Minibinder variants against a bacterial SnoaL-like domain-containing protein

Target sequence: MTAPTPARPAVVEAWHRVVEHRDLAALDALVADDAVFSSPAVFTPQEGKPKVLAYLGAALNVFDGTGFRYVEEWYGDRSAVLEFATELDGIHVNGIDLIHWNDRDQITSFKVMVRPVKGLQALIPLMAAQLSQS

Starting binder sequence: ESLLAKFLKQLNLKQLKALRRIFRRSLKFNERLAAEARSDGAPAEEIDNAAFAVSLFRRHIRLTSEAIAEKERQ

All structures and binding outcomes described here are computed, not measured.

1. The D40N variant is predicted to associate with the target about as readily as the starting design, which remains the running best. Binder position 40, in helix 2, makes no lasting target contact as either Asp or Asn. A salt bridge appears elsewhere, between binder Asp48 and target Lys118, without evident benefit.

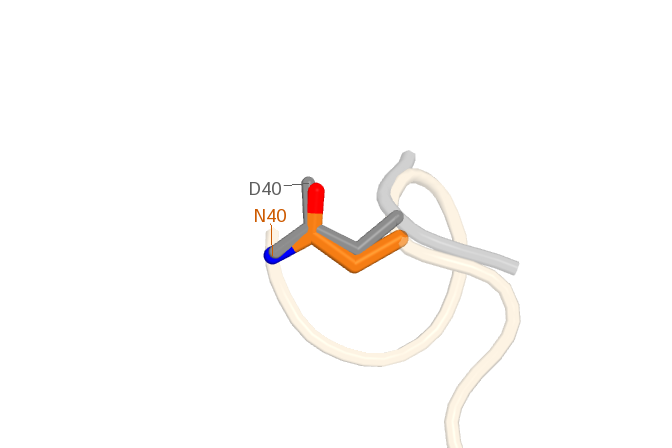
D40N, with the old binder laid onto the new pose, the old side chain gray and the new orange; target residues, blue in close-ups, are too distant to appear here. Each close-up shows one of several predicted models, with close polar atoms joined by dashes; the description keeps to bonds found in a majority of the models.

2. If S2N were made, binding would probably be little changed, so the mutation is not kept. Ser and Asn are both small and polar, and from this binder loop position each only grazes target Asp89.

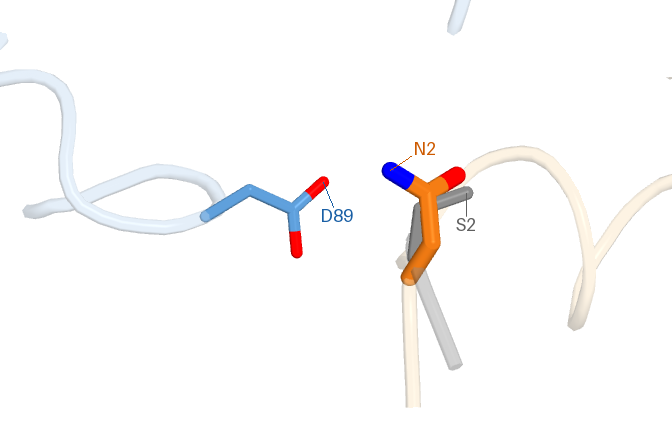
S2N beside target Asp89.

3. Following L3T, the target is expected to be bound less well than by the running best. Binder Leu3, in helix 1, rests against target Leu88, Asp89 and Leu126 and forms a backbone hydrogen bond to Asp89. The variant cannot be placed reliably, but the shorter, more polar Thr probably covers those leucines poorly. Leu3 stays.

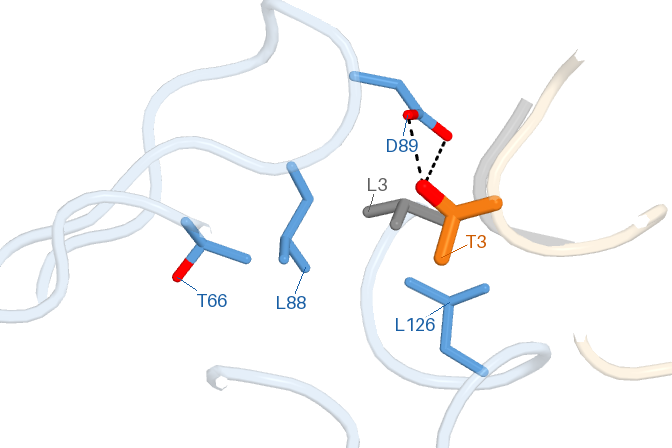
L3T with target Thr66, Leu88, Asp89 and Leu126.

4. Against the target, the Q15Y form is predicted to perform far worse than the running best and is dropped. Binder Gln15, in helix 2, hydrogen-bonds to the backbone of target Ser132 and Gln133 and lies against the latter. The variant's pose is uncertain; a bulky, rigid ring may be unable to reproduce the bonds of a flexible amide.

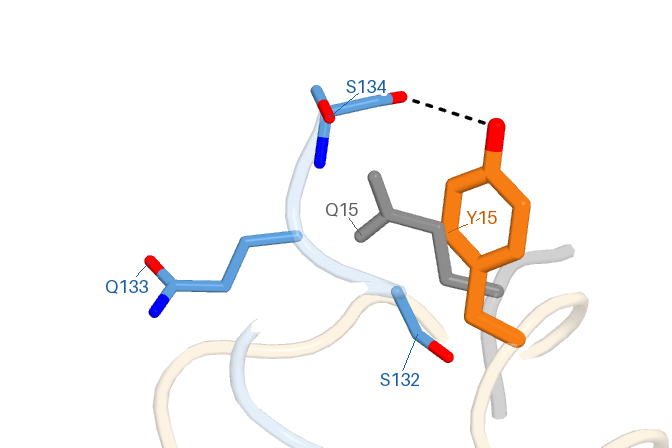
Q15Y with target Ser132, Gln133 and Ser134.

5. The Q15S variant is modelled as associating less readily than the running best, a milder setback than Q15Y, and again has no dependable pose. Ser can form hydrogen bonds but may be too short to reach the target backbone. Losses with both a larger and a smaller residue suggest that reach and shape matter, and the binder keeps Gln15.

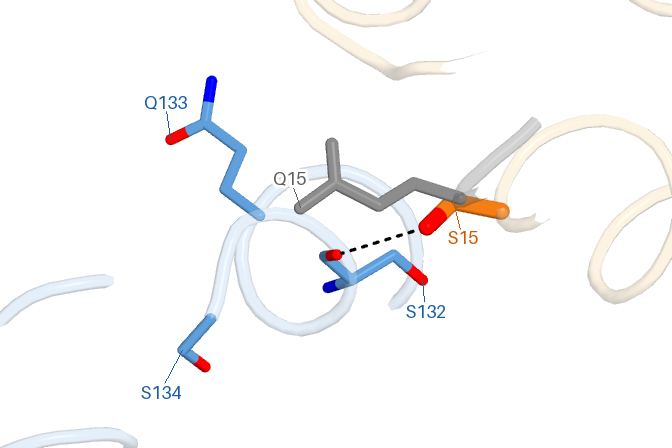
Q15S with target Ser132, Gln133 and Ser134.

6. If L3K/F7L/L11Y were made, binding would probably be severely compromised, so none of the three is kept. Besides binder Leu3, this replaces Phe7 in helix 1, which sits against target Val62, Leu126 and Gln130, and the binder's loop residue Leu11, which meets target Ser132 and Gln133. No trustworthy pose emerges. A charge beside leucines, a lost ring or added bulk could each hurt, and their effects cannot be separated.

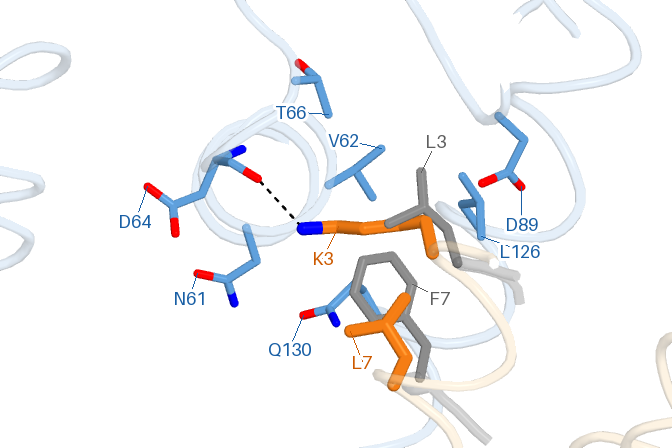
L3K and F7L amid target residues including Val62, Asp89, Leu126 and Gln130.

7. Following A18R, the target is predicted to be bound far better, and this candidate becomes the running best. Neither Ala nor Arg holds a steady target contact from this site in binder helix 2. In helix 3, however, binder Asp48 gains a salt bridge to target Lys118, while binder Asn49 and Phe52 gain packing against target Val117 and Ile91, respectively. Arg may help seat the binder indirectly, but the contacts do not show how, and the same salt bridge brings no gain in candidates 1 and 2.

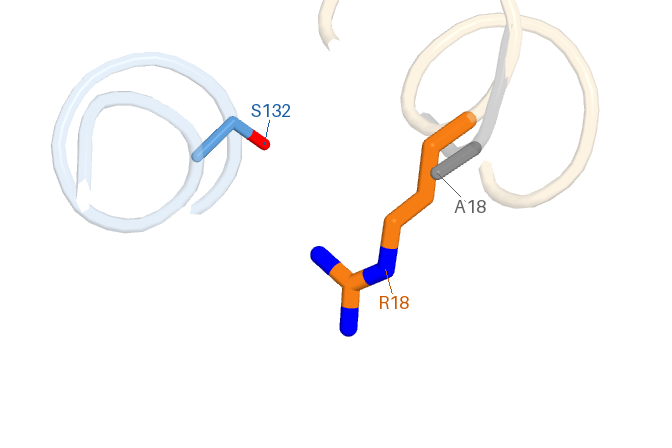
A18R near target Ser132.

8. The L3Y form is computed to perform far worse against the target than the running best and is set aside. Binder Leu3 now touches target Thr66 as well as Leu88, Asp89 and Leu126. With Tyr the placement is unresolved, though its ring plausibly overfills a site that suits Leu.

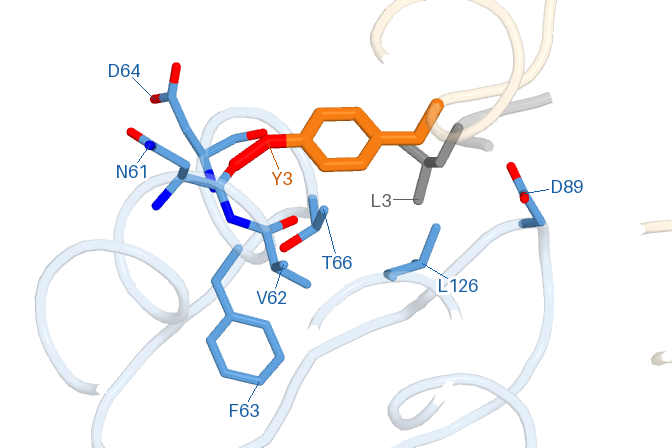
L3Y amid target residues including Val62, Thr66, Asp89 and Leu126.

9. The N30L/N49D/S65D variant is expected to associate far less readily than the running best and is not carried forward. Binder positions 30 (helix 2) and 65 (helix 3) have no persistent target contact before or after. Binder Asp49 trades Asn's packing against target Val117 for a salt bridge to target Lys118, which binder Asp48 loses. Binder Phe52 also leaves target Gln121, while binder Leu4 picks up target Pro125. The neighbouring acids may compete for one lysine, but no single mutation can be blamed.

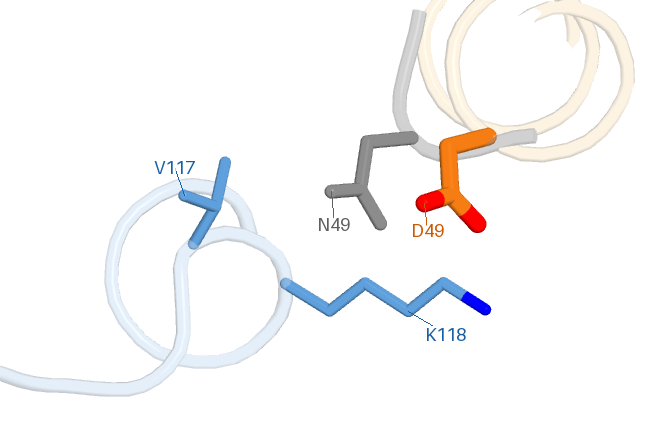
N49D with target Val117 and Lys118.

10. If N30Q were made, binding would probably be weakened, so the binder keeps Asn30. Neither amide engages the target steadily, yet binder Asn49 loses target Val117 and binder Phe52 loses target Ile91. The longer side chain in helix 2 may nudge helix 3 out of position.

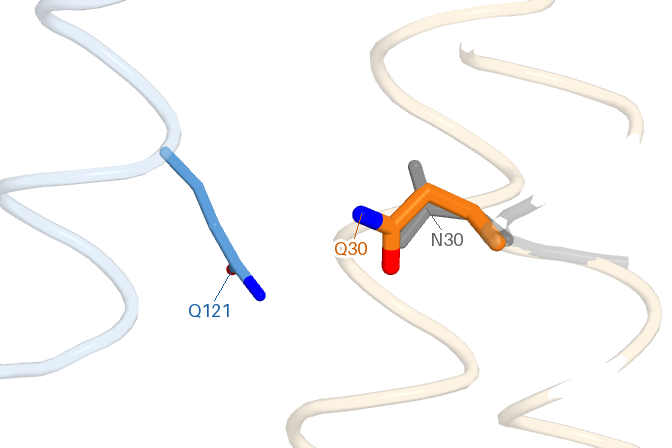
N30Q with target Gln121.

11. Following L4M, the target is expected to be bound better, and the mutation joins A18R in the running best. In the preceding best, Leu4 of binder helix 1 contacts target Leu126, whereas Met4 spans target Pro125, Leu126 and Ala129. Its longer, flexible side chain seems to spread more fully over this nonpolar helical face.

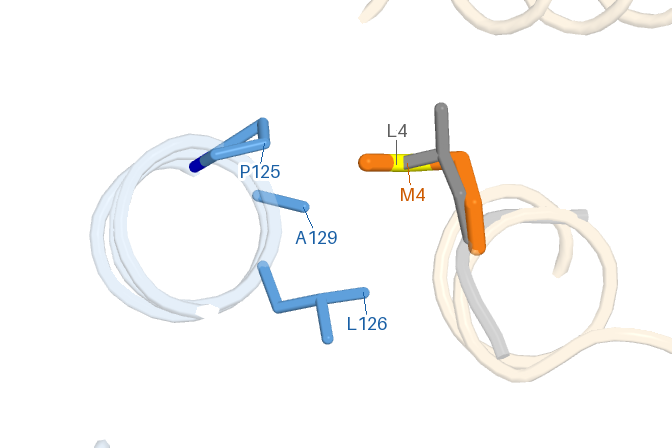
L4M with target Pro125, Leu126 and Ala129.

12. Against the target, the F52N form is predicted to fare far worse than the running best and is discarded. The ring of binder Phe52, in helix 3, lies against target Ile91, Lys118 and Gln121. The variant has no reliable pose, but a small amide is unlikely to replace a ring's packing against Ile and the carbon stems of Lys and Gln.

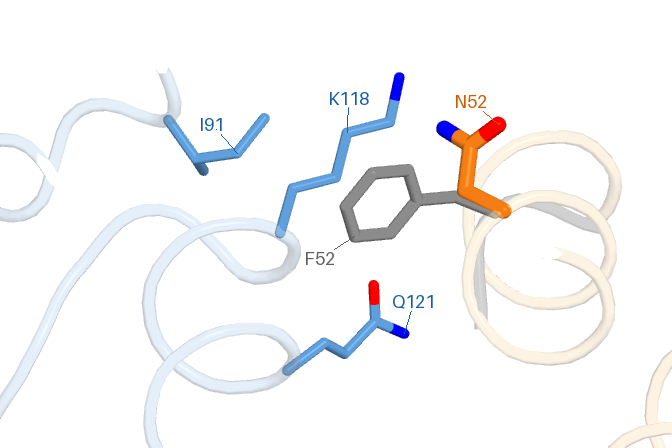
F52N laid onto the earlier design's pose, with target Ile91, Lys118 and Gln121.

13. The A53S variant is computed to associate about as readily as the running best and is not adopted. Both residues merely brush target Gln121 from binder helix 3, and the added hydroxyl finds no steady partner on the target.

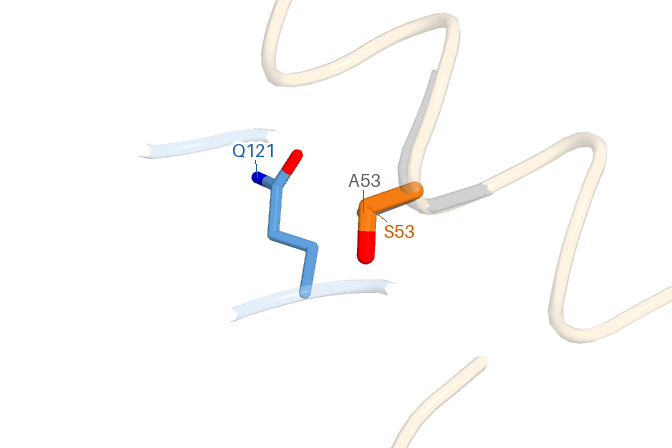
A53S beside target Gln121.

14. If F52V were made, binding would probably suffer greatly, so the binder retains Phe52. Val still meets target Lys118 but not Ile91 or Gln121. Binder Leu3 also loses target Thr66, and binder Asn49 loses target Val117. Together with F52N, this suggests that the site needs a large side chain as well as a hydrophobic one.

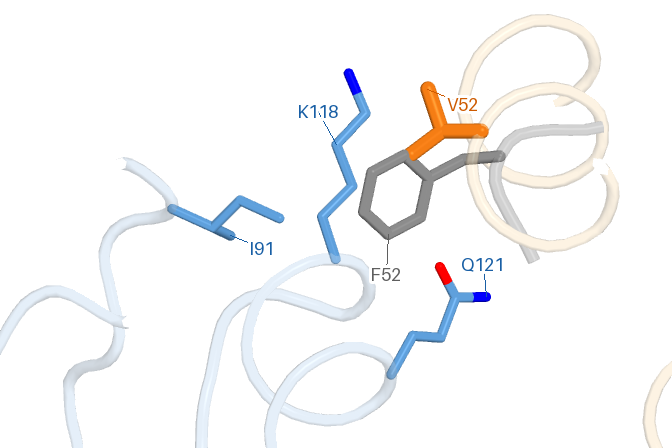
F52V with target Ile91, Lys118 and Gln121.

15. Following L56Q, the target is predicted to be bound about as well as by the running best, which stands. Binder Leu56, in helix 3, only skims target Gln121, Ala122 and Pro125, and Gln makes no lasting contact. Packing of binder Leu3 against target Thr66 and of binder Phe57 against target Pro125 also disappears, apparently at little cost.

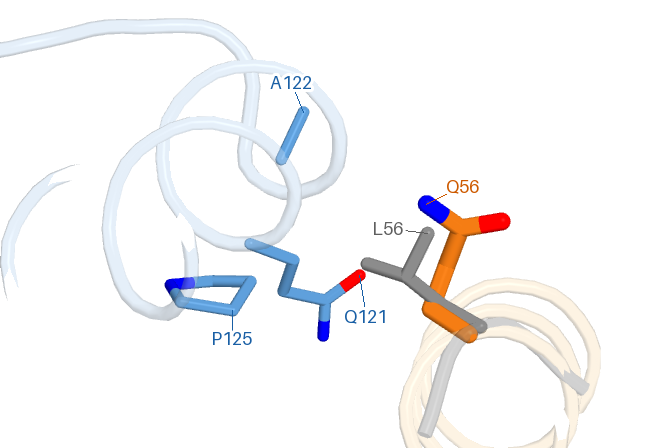
L56Q with target Gln121, Ala122 and Pro125.

16. The L3Y form, now with Met4 alongside in the binder, is again predicted to perform far worse than the running best and is rejected. Leu's fit against target Thr66, Leu88, Asp89 and Leu126 gives way to an uncertain pose. The changed neighbour does not appear to make room for a ring.

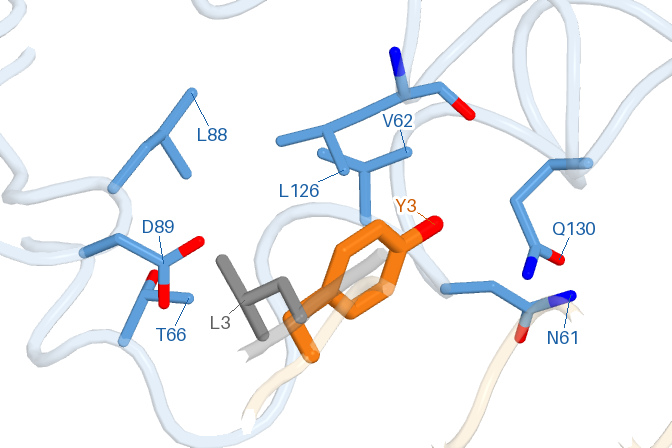
L3Y laid onto the earlier design's pose, with target residues including Thr66, Leu88, Asp89 and Leu126.

17. The D40N/S55E/F57Y variant is predicted to associate more readily than the running best and replaces it. Binder positions 40 (helix 2) and 55 (helix 3) lack stable target contacts before and after, and binder Tyr57, in helix 3, rests on target Pro125 as Phe does. The contacts therefore leave the gain unexplained. D40N alone is neutral in the starting design, but no one mutation can be credited here.

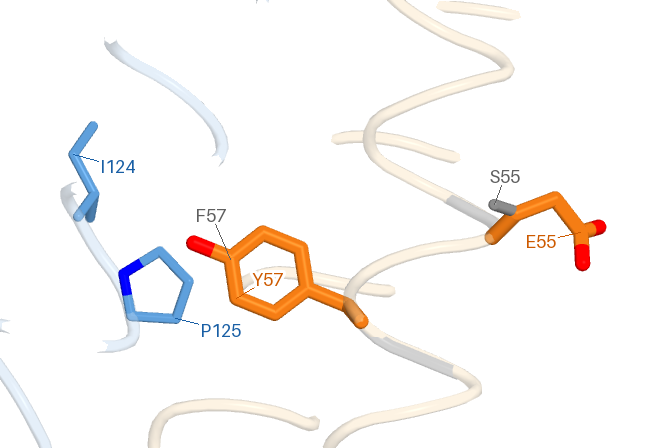
F57Y and S55E with target Ile124 and Pro125.

The best design overall is candidate 17, which carries L4M/A18R/D40N/S55E/F57Y. It is predicted to bind far better than the starting design, with a confidently modelled interface.

Final binder sequence: ESLMAKFLKQLNLKQLKRLRRIFRRSLKFNERLAAEARSNGAPAEEIDNAAFAVELYRRHIRLTSEAIAEKERQ

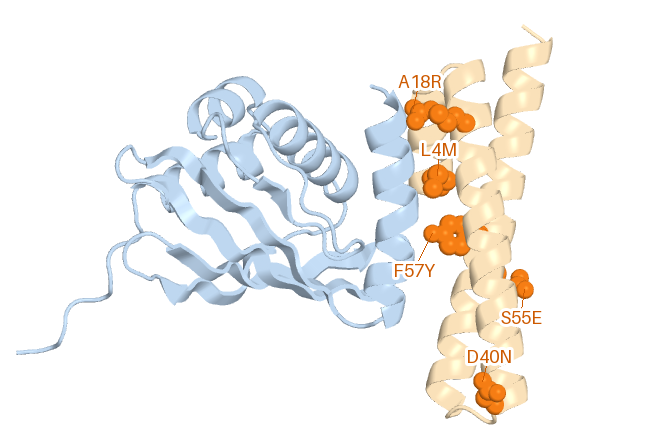
The final complex, with the target pale blue, the binder pale orange and side chains that differ from the start as orange spheres.

The predictions favor a binder that covers the target's helical face around Pro125, Leu126 and Ala129 with largely nonpolar side chains. Binder Leu3, Met4 and Phe7 do this from helix 1, joined by Leu19 and Phe23 from helix 2 and the rings of Tyr57 and His60 from helix 3. Position 3 prefers Leu to the smaller Thr or larger Tyr, and position 4 prefers Met to Leu. At the adjoining patch of target Ile91, Lys118 and Gln121, binder position 52 favors a large hydrophobic ring, with Phe far ahead of Val or Asn.

Polar contacts border this packing. Binder position 15 favors Gln and position 18 favors Arg over Ala; in the final model, both hydrogen-bond to the backbone of target Ser132. Binder Gln10 bonds to target Gln130 and Gln133, binder Asp48 pairs with target Lys118, and binder Asn49 lies against target Val117, though none of these three binder residues is tested alone.

The predictions argue against shrinking binder Phe52, changing the size of Leu3 or Gln15, or lengthening Asn30, even though it has no steady target contact. A second acid beside binder Asp48 is suspect, but only on the evidence of a combined change. Binder positions 2, 40, 53 and 56 tolerate the polar substitutions tried singly, with little predicted gain or loss.